Supplementary Note: Stepwise mutation of a nanobody against a hotdog-family dehydratase

The target is a hotdog family 3-hydroxyacyl-ACP dehydratase from Gammaproteobacteria, a type of enzyme that works in fatty acid synthesis. The binder is a nanobody of 118 residues. Structures and outcomes here are all computational predictions; no assay has tested any of them. Both chains are numbered sequentially from their first residue, so the nanobody positions do not follow an antibody numbering scheme.

Target sequence: MTHADLQQLLPHRNSALWLHSIGDHDENSIRGCCRADCLQQLHEPAPLMLFEAAAQLCAAHGALYAGNTAIKAAHIGKVSGVRLHAPLQPGTELLQLQATRLGHSPHSALYSFDIRQQQQPLLDGQLLVVLSHA

Starting nanobody sequence: QVQLVESGGGLVQPGGSLRLSCVDSRSNSNPPVMNWYRQAPGKERELVAALFGGDGTIYADSVKGRFTISRDNAKNTVYLQMRDLKPEDTAVYYCNLLTRESRRSDPWGQGTQVTVSS

Predicted complex (target, then binder):
């Protein structure tokens, strides 16, 4: 279960805030957290959908580090290469998120991300952020 | 040294409305990421609404459809419009305006108390 399955989930990103917090950032990276139980708000939760938290983290970074400061919005365009490394363990603990900007253009930025539970790899993949200008 | 100033909180009945404001009294303009957090008694501070750029809004599921984040660039002000308030919305609300120079260690403002009681 990889690229094609997750692309079907992309179009509906304007609903829920998955992030618990946004942490440290610099020009090419950003960290954050989401709750392990964030999937419970979904009708059919699947651990792969945790990419939504990473997507929101990447959108925040895209907004912060767009080359042109007059951006209108940052949106998630595409998710690819997502891999689940372990089952999500039950609990209310925070999952650790980080993303690294791999490349960018005036209107987009590509990120790799990873999500860890208790310091163990859980999910990683790539995200494309689309930047709209005013 | 004046920083972010949150205001607009208060005591309100369930179903009521409040509009919170966040003013940066320094000469900064148009921060790329604007956030509202809240902290209920005995809980950790949590992000409830974010605005990425001018129009990219997202909301915690618990407030979606009831809260609206917005900004007025002419007044250098970020708002959180809260409608259909519920007792579980009771918290101190904090704004956070992120720029490239922001750091995790940056101090929070005093916040503004919202109390929803029947």
């Amino acid at each position: 279960m990889t690229h094609a399955d997750l692309q079907q989930l992309l179009p509906h990103r304007n609903s829920a805030l998955w992030l618990h917090s946004i942490g440290d950032h610099d020009e090419n990276s950003i960290r954050g957290c989401c709750r392990a139980d964030c999937l419970q708000q979904l009708h059919e939760p699947a651990p792969l959908m945790l990419f939504e938290a990473a997507a929101q983290l990447c959108a925040a970074h895209g907004a912060l580090y767009a080359g042109n400061t007059a951006i209108k919005a940052a949106h998630i365009g595409k998710v690819s290469g997502v891999r689940l490394h372990a089952p999500l363990q039950p609990g209310t603990e925070l999952l650790q998120l980080q993303a690294t900007r791999l490349g960018h253009s005036p209107h987009s930025a590509l990120y790799s991300f990873d999500i860890r539970q208790q310091q163990q790899p859980l999910l990683d993949g790539q995200l494309l952020v689309v930047l709209s200008h005013a | 040294q004046v920083q972010l100033v949150e205001s607009g909180g208060g005591l309100v009945q369930p179903g009521g409305s409040l509009r919170l404001s966040c003013v940066d009294s320094r000469s900064n303009s148009n921060p790329p990421v604007m956030n509202w957090y809240r902290q209920a008694p005995g809980k950790e501070r949590e992000l409830v609404a974010a605005l990425f750029g001018g129009d990219g809004t997202i909301y915690a599921d618990s407030v979606k459809g009831r809260f609206t984040i917005s900004r007025d660039n002419a007044k250098n002000t970020v708002y959180l419009q809260m409608r259909d308030l519920k007792p579980e919305d009771t918290a101190v609300y904090y704004c956070n305006l992120l720029t490239r120079e922001s750091r995790r260690s940056d101090p929070w403002g005093q916040g503004t108390q919202v109390t929803v009681s029947s």

In the starting model, the nanobody covers a patch built from a target helix (A59, A60, A63, L64), neighboring strands (H20 to H25, K72) and the loops between them. From CDR1, P32 and V33 pack against the helix. In CDR2, F52 lies on A59 and A60, I58 contacts L17 and Q56, and the backbones of G54 and D55 hydrogen-bond with that of K72. In CDR3, the R100 side chain hydrogen-bonds to the backbone of L64 and A66 and packs on Y65, while R104 lies against D24. Framework residues Y37, L47 and D61 add contacts with S21, L17 and Q41. Each candidate below is compared with the baseline, meaning the best design so far.

1. Candidate 1 carries R104S, in CDR3, and outperforms the baseline in silico, so it becomes the new baseline. The original arginine packs on target D24, a pairing of opposite charges that looks sensible on paper. The serine instead packs on G23 and hydrogen-bonds to D24 through both its backbone and its side chain. A small polar residue probably suits this spot better than a long charged one.

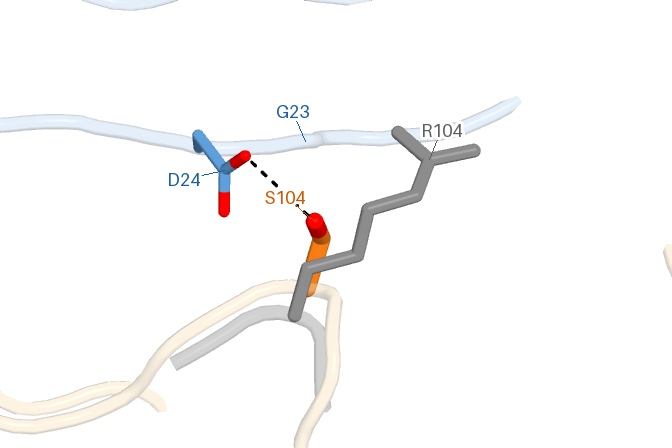
Close-up of R104S with target residues G23 and D24; the old side chain is gray, the new one orange and the target blue. Only one of the repeated predictions is pictured each time, with dashes for its possible hydrogen bonds; the discussion ignores those that don't recur across predictions.

2. Candidate 2 combines N35F in CDR1 with R100L in CDR3. It underperforms by a wide margin, and the baseline stays. N35 has only a slight contact with target I22. R100 does much more, hydrogen-bonding through its side chain to the backbone of L64 and G67 and packing on Y65. With both mutations, the model finds no reliable placement for the nanobody. Leucine cannot replace the arginine's hydrogen bonds, which may contribute, but the pair does not show which mutation is responsible.

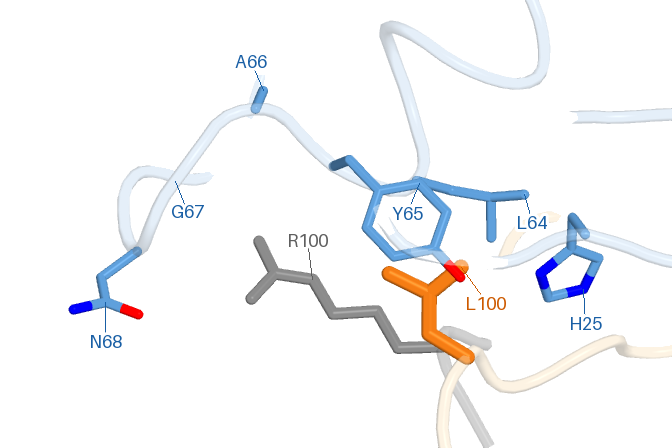
Close-up of R100L, laid onto the earlier design's pose, with target residues H25, L64, Y65, A66, G67 and N68.

3. Candidate 3 tests I58T in CDR2, and its predicted affinity falls sharply; the mutation is not kept. I58 packs on target L17 and Q56. Once threonine takes its place, the predicted complex loses its dependable pose. Threonine is smaller and more polar than isoleucine, so it is likely a poorer partner for the greasy side chain of L17.

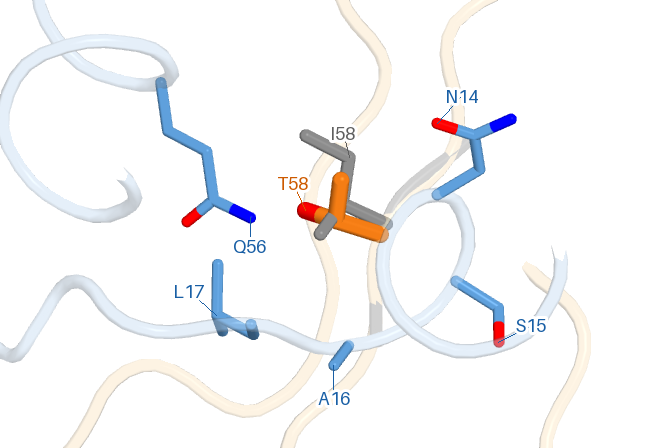
Close-up of I58T with target residues N14, S15, A16, L17 and Q56.

4. Candidate 4 introduces V33T in CDR1 and underperforms in silico, though less severely than the previous two, so the baseline is unchanged. V33 packs on A60 and L64 of the target helix. T33 keeps only faint contact with A60 and A63, while binder residue L98 gains packing on L64. Threonine is close to valine in size, which suggests that the added polarity is what this nonpolar surface disfavors.

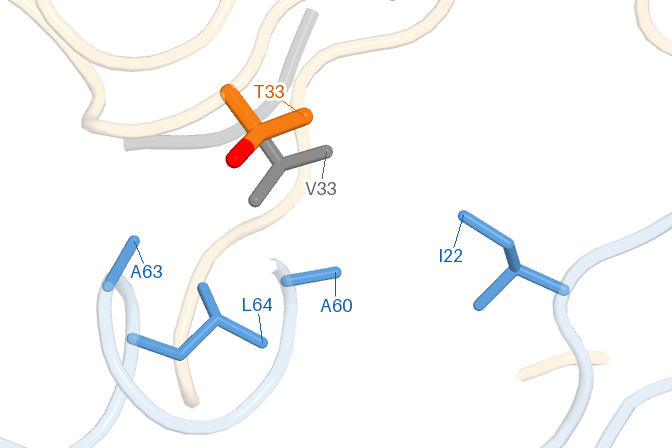
Close-up of V33T with target residues I22, A60, A63 and L64.

5. Candidate 5 makes R100F alone, and predicted affinity again falls by a large amount; the baseline stands. This time the arginine's replacement is isolated. R100 reaches the backbone of L64 and G67 and packs on Y65, whereas the phenylalanine version yields no trustworthy pose. An aromatic ring could in principle stack on Y65, but it cannot supply the arginine's hydrogen bonds, and that is the likelier problem.

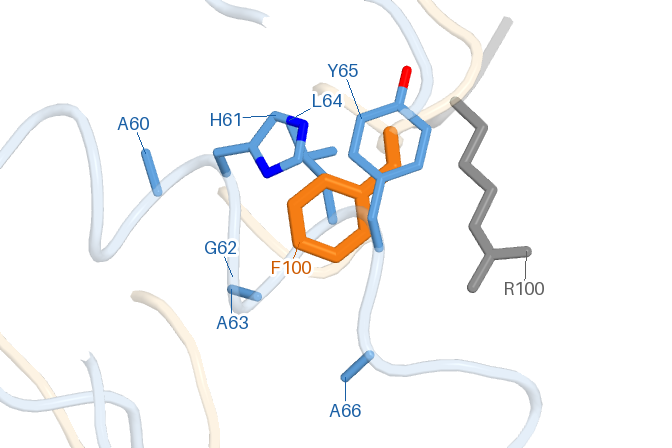
Close-up of R100F, laid onto the earlier design's pose, with target residues A60, H61, G62, A63, L64, Y65 and A66.

6. Candidate 6 joins P32A in CDR1 with R100Y in CDR3, and it underperforms heavily, leaving the baseline in place. P32 packs on A63 and L64, next to the region that R100 holds. The model cannot place the double mutant with any confidence. Tyrosine is polar at its tip but lacks arginine's positive charge and length, which may matter here. The share owed to P32A remains unknown.

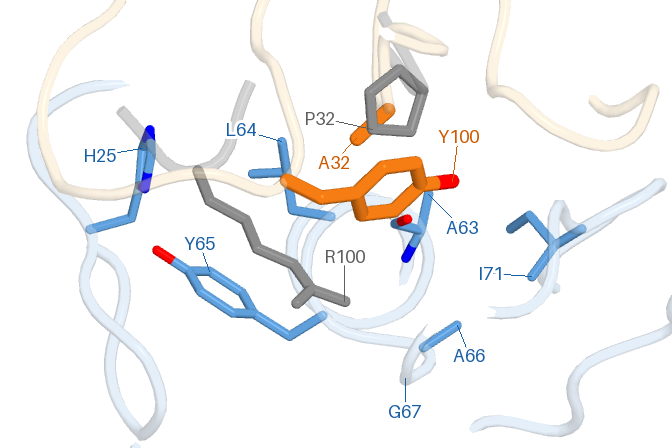
Close-up of R100Y and P32A, laid onto the earlier design's pose, with target residues H25, A63, L64, Y65, A66, G67 and I71.

7. Candidate 7 pairs G54N with I58L, both in CDR2, and outperforms the baseline by a wide margin; both mutations are carried forward. At position 54, the backbone pairing with K72 extends to I71. At position 58, leucine keeps the contacts with L17 and Q56 and adds S15, while binder residue L47 also gains packing on L19. Leucine preserves the nonpolar character of isoleucine, in keeping with the failure of threonine there. How much each mutation contributes cannot be told from the pair.

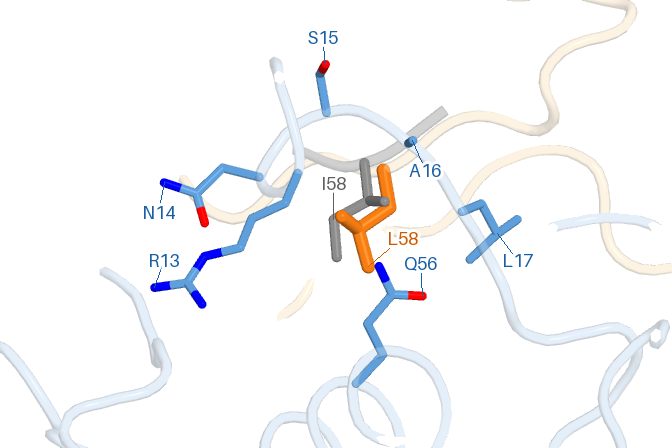
Close-up of I58L with target residues R13, N14, S15, A16, L17 and Q56.

8. Candidate 8 carries L98S in CDR3. Predicted affinity drops steeply, and the baseline remains. L98 packs on target I22, but S98 has only a marginal contact with L64. The hydrogen bond between S102 and target H25 disappears as well. A small polar serine probably gives up the nonpolar contact that leucine makes with I22.

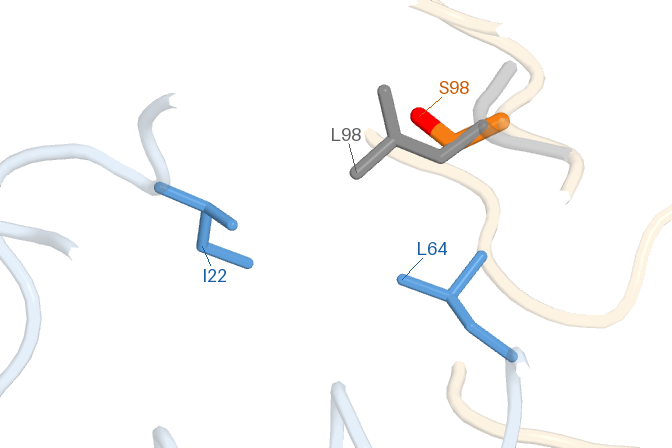
Close-up of L98S with target residues I22 and L64.

9. Candidate 9 combines N35D in CDR1 with T57I in CDR2 and underperforms very clearly, so neither mutation is kept. In the baseline both positions are peripheral: N35 lightly meets I22, and T57 lightly meets S15. The double mutant has no reliable predicted pose. N35D brings a negative charge near a nonpolar target residue, which could be unfavorable, but these sparse contacts do not really explain so large a fall or separate the two changes.

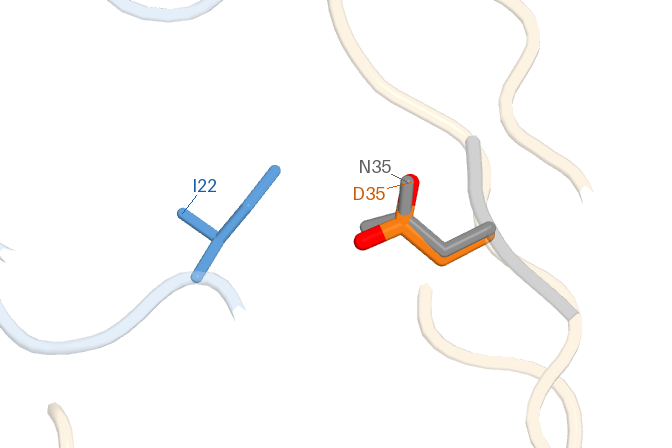
Close-up of N35D, laid onto the earlier design's pose, with target residue I22.

10. Candidate 10 makes F52V in CDR2 and outperforms the baseline, becoming the new one. The contacts would not have foretold this. F52 packs on I22, A59 and A60, while V52 touches A59, A60, A63, K72 and A73 only lightly, and V33 loses its packing on L64. Valine is smaller yet still nonpolar, so it may relieve crowding, but the listed contacts do not account for the gain.

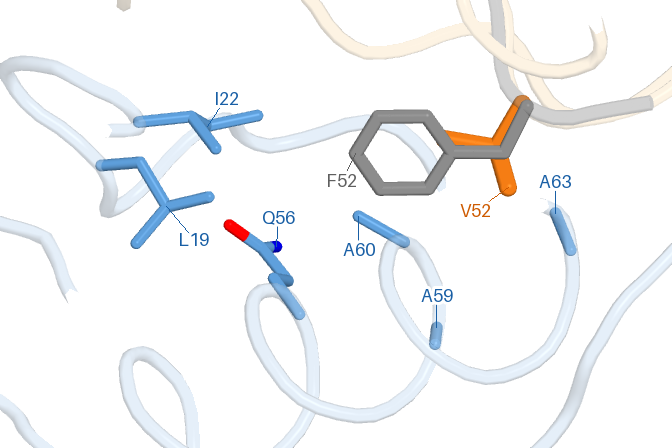
Close-up of F52V with target residues L19, I22, Q56, A59, A60 and A63.

11. Candidate 11 joins N54A in CDR2 with S102I in CDR3, and predicted affinity falls by a large amount; the baseline is retained. N54 pairs through its backbone with I71 and K72, and S102 hydrogen-bonds to H25 through both backbone and side chain. In the double mutant the nanobody shifts, and neither position holds a steady contact. Packing by L47 on L19 and by L98 on I22 is lost, as is the backbone hydrogen bond from S104 to D24. Isoleucine cannot replace the serine side chain's hydrogen bond, a plausible factor, though the two mutations are not separated.

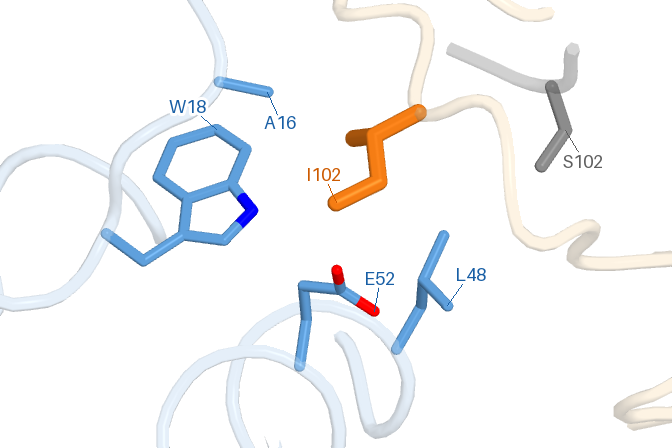
Close-up of S102I, with the old binder laid onto the new pose and target residues A16, W18, L48 and E52 drawn.

12. Candidate 12 tests T57Y in CDR2 and performs on par with the baseline, which is kept. Threonine and tyrosine both have only a glancing contact with target S15. The backbone hydrogen bond between N54 and I71 is lost, without a visible cost in the ranking. The larger aromatic side chain seems to find little to hold at this edge of the interface.

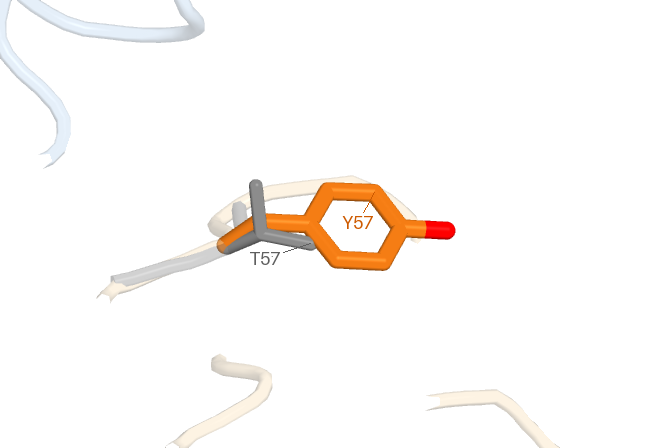
Close-up of T57Y, where no target residue is close enough to be drawn.

13. Candidate 13 replaces the CDR3 arginine through R100M, and it underperforms by a wide margin; the baseline stands. R100 hydrogen-bonds to the backbone of L64 and packs on Y65. Methionine is long and flexible but uncharged, and the model again gives no dependable pose. Length alone therefore appears insufficient, which points toward the arginine's charged, hydrogen-bonding end.

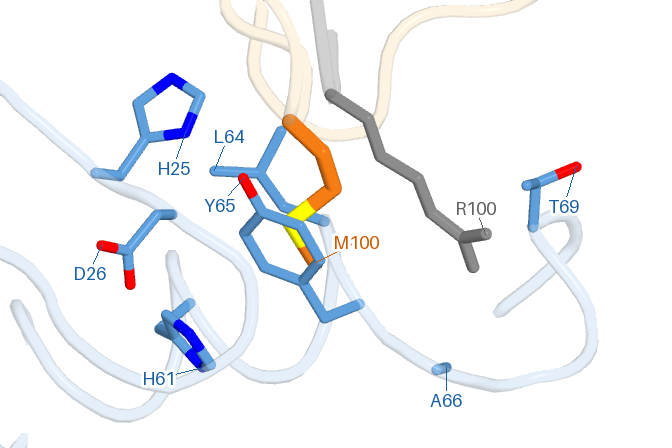
Close-up of R100M, laid onto the earlier design's pose, with target residues H25, D26, H61, L64, Y65, A66 and T69.

14. Candidate 14 carries L98Y in CDR3, and its predicted affinity falls far below that of the baseline, which stays. L98 packs on I22. Y98 ends up elsewhere on the target, hydrogen-bonding to the backbone of H43 and packing on P45, A46 and M49, because the whole pose differs. Tyrosine is bulkier and more polar than leucine, so it may not fit the original site beside I22.

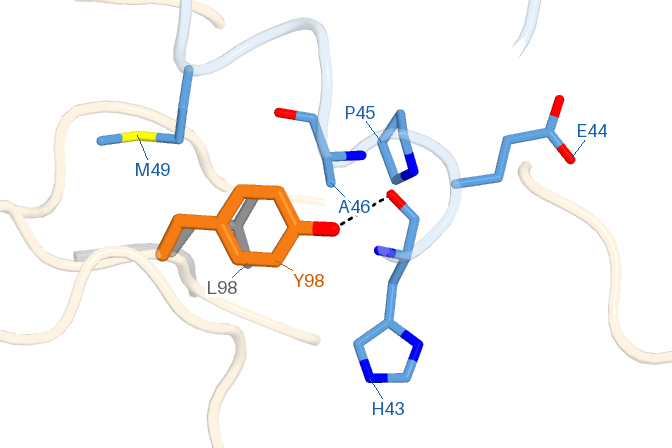
Close-up of L98Y, with the old binder laid onto the new pose and target residues H43, E44, P45, A46 and M49 drawn.

15. Candidate 15 combines P32H in CDR1 with Y59L in CDR2 and outperforms the baseline, so both mutations are adopted. H32 touches A63, L64 and A70 only lightly, where P32 had packed on A63 and L64. L59 keeps the same backbone hydrogen bonds with S15 and L17 that Y59 made. Nearby, S29 gains a backbone pairing with A70, and P31 now packs on L64 and N68. These CDR1 gains may underlie the improvement, but the two mutations cannot be ranked against each other.

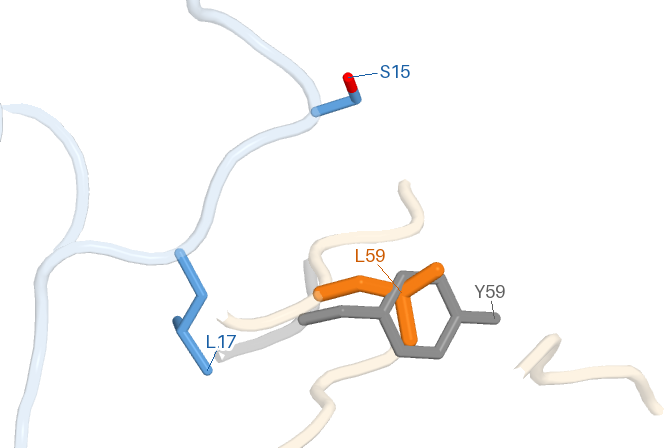
Close-up of Y59L with target residues S15 and L17.

Candidate 15 is the overall best design, and it is predicted to be far better than the starting nanobody. It carries P32H, F52V, G54N, I58L, Y59L and R104S, and its modelled interface is confident.

Final nanobody sequence: QVQLVESGGGLVQPGGSLRLSCVDSRSNSNPHVMNWYRQAPGKERELVAALVGNDGTLLADSVKGRFTISRDNAKNTVYLQMRDLKPEDTAVYYCNLLTRESRSSDPWGQGTQVTVSS

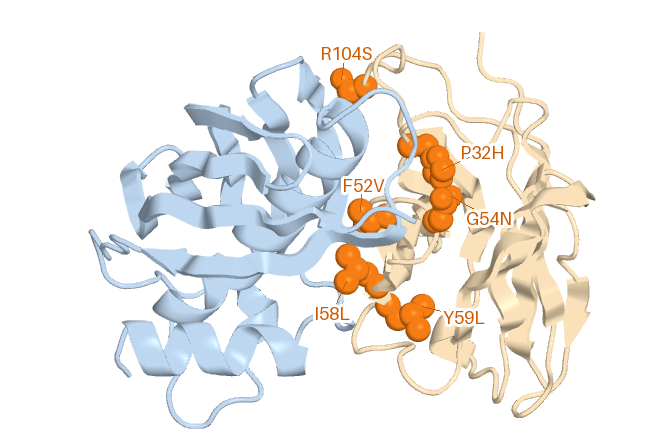
The whole final complex, with the target in pale blue, the binder in pale orange and the side chains that differ from the start as orange spheres.

What this target wants from a binder, as far as the predictions go, is a nonpolar core with a few well-placed polar contacts around it. The clearest single requirement is arginine at position 100, reaching the backbone around L64 and G67 and lying on Y65. Phenylalanine and methionine each fail there alone, and leucine and tyrosine fail in combinations. Position 98 favors leucine beside I22, over both small polar serine and bulky tyrosine. Position 33 favors valine over threonine against the helix, and position 58 favors a nonpolar side chain near L17: threonine fails, while leucine succeeds alongside G54N.

Smaller can also be better. Valine is preferred to phenylalanine at position 52, and serine to arginine at position 104, near G23 and D24. Serine at position 102 is worth keeping for its hydrogen bonds to H25, although its replacement was tested only together with N54A. The backbone pairing of CDR2 with I71 and K72 also deserves protection. Position 57 tolerates tyrosine without benefit, while the evidence at positions 32, 35 and 59 comes only from combined mutations and remains open. Above all, the predictions favor avoiding polar substitutions in the nonpolar core and any uncharged replacement for R100.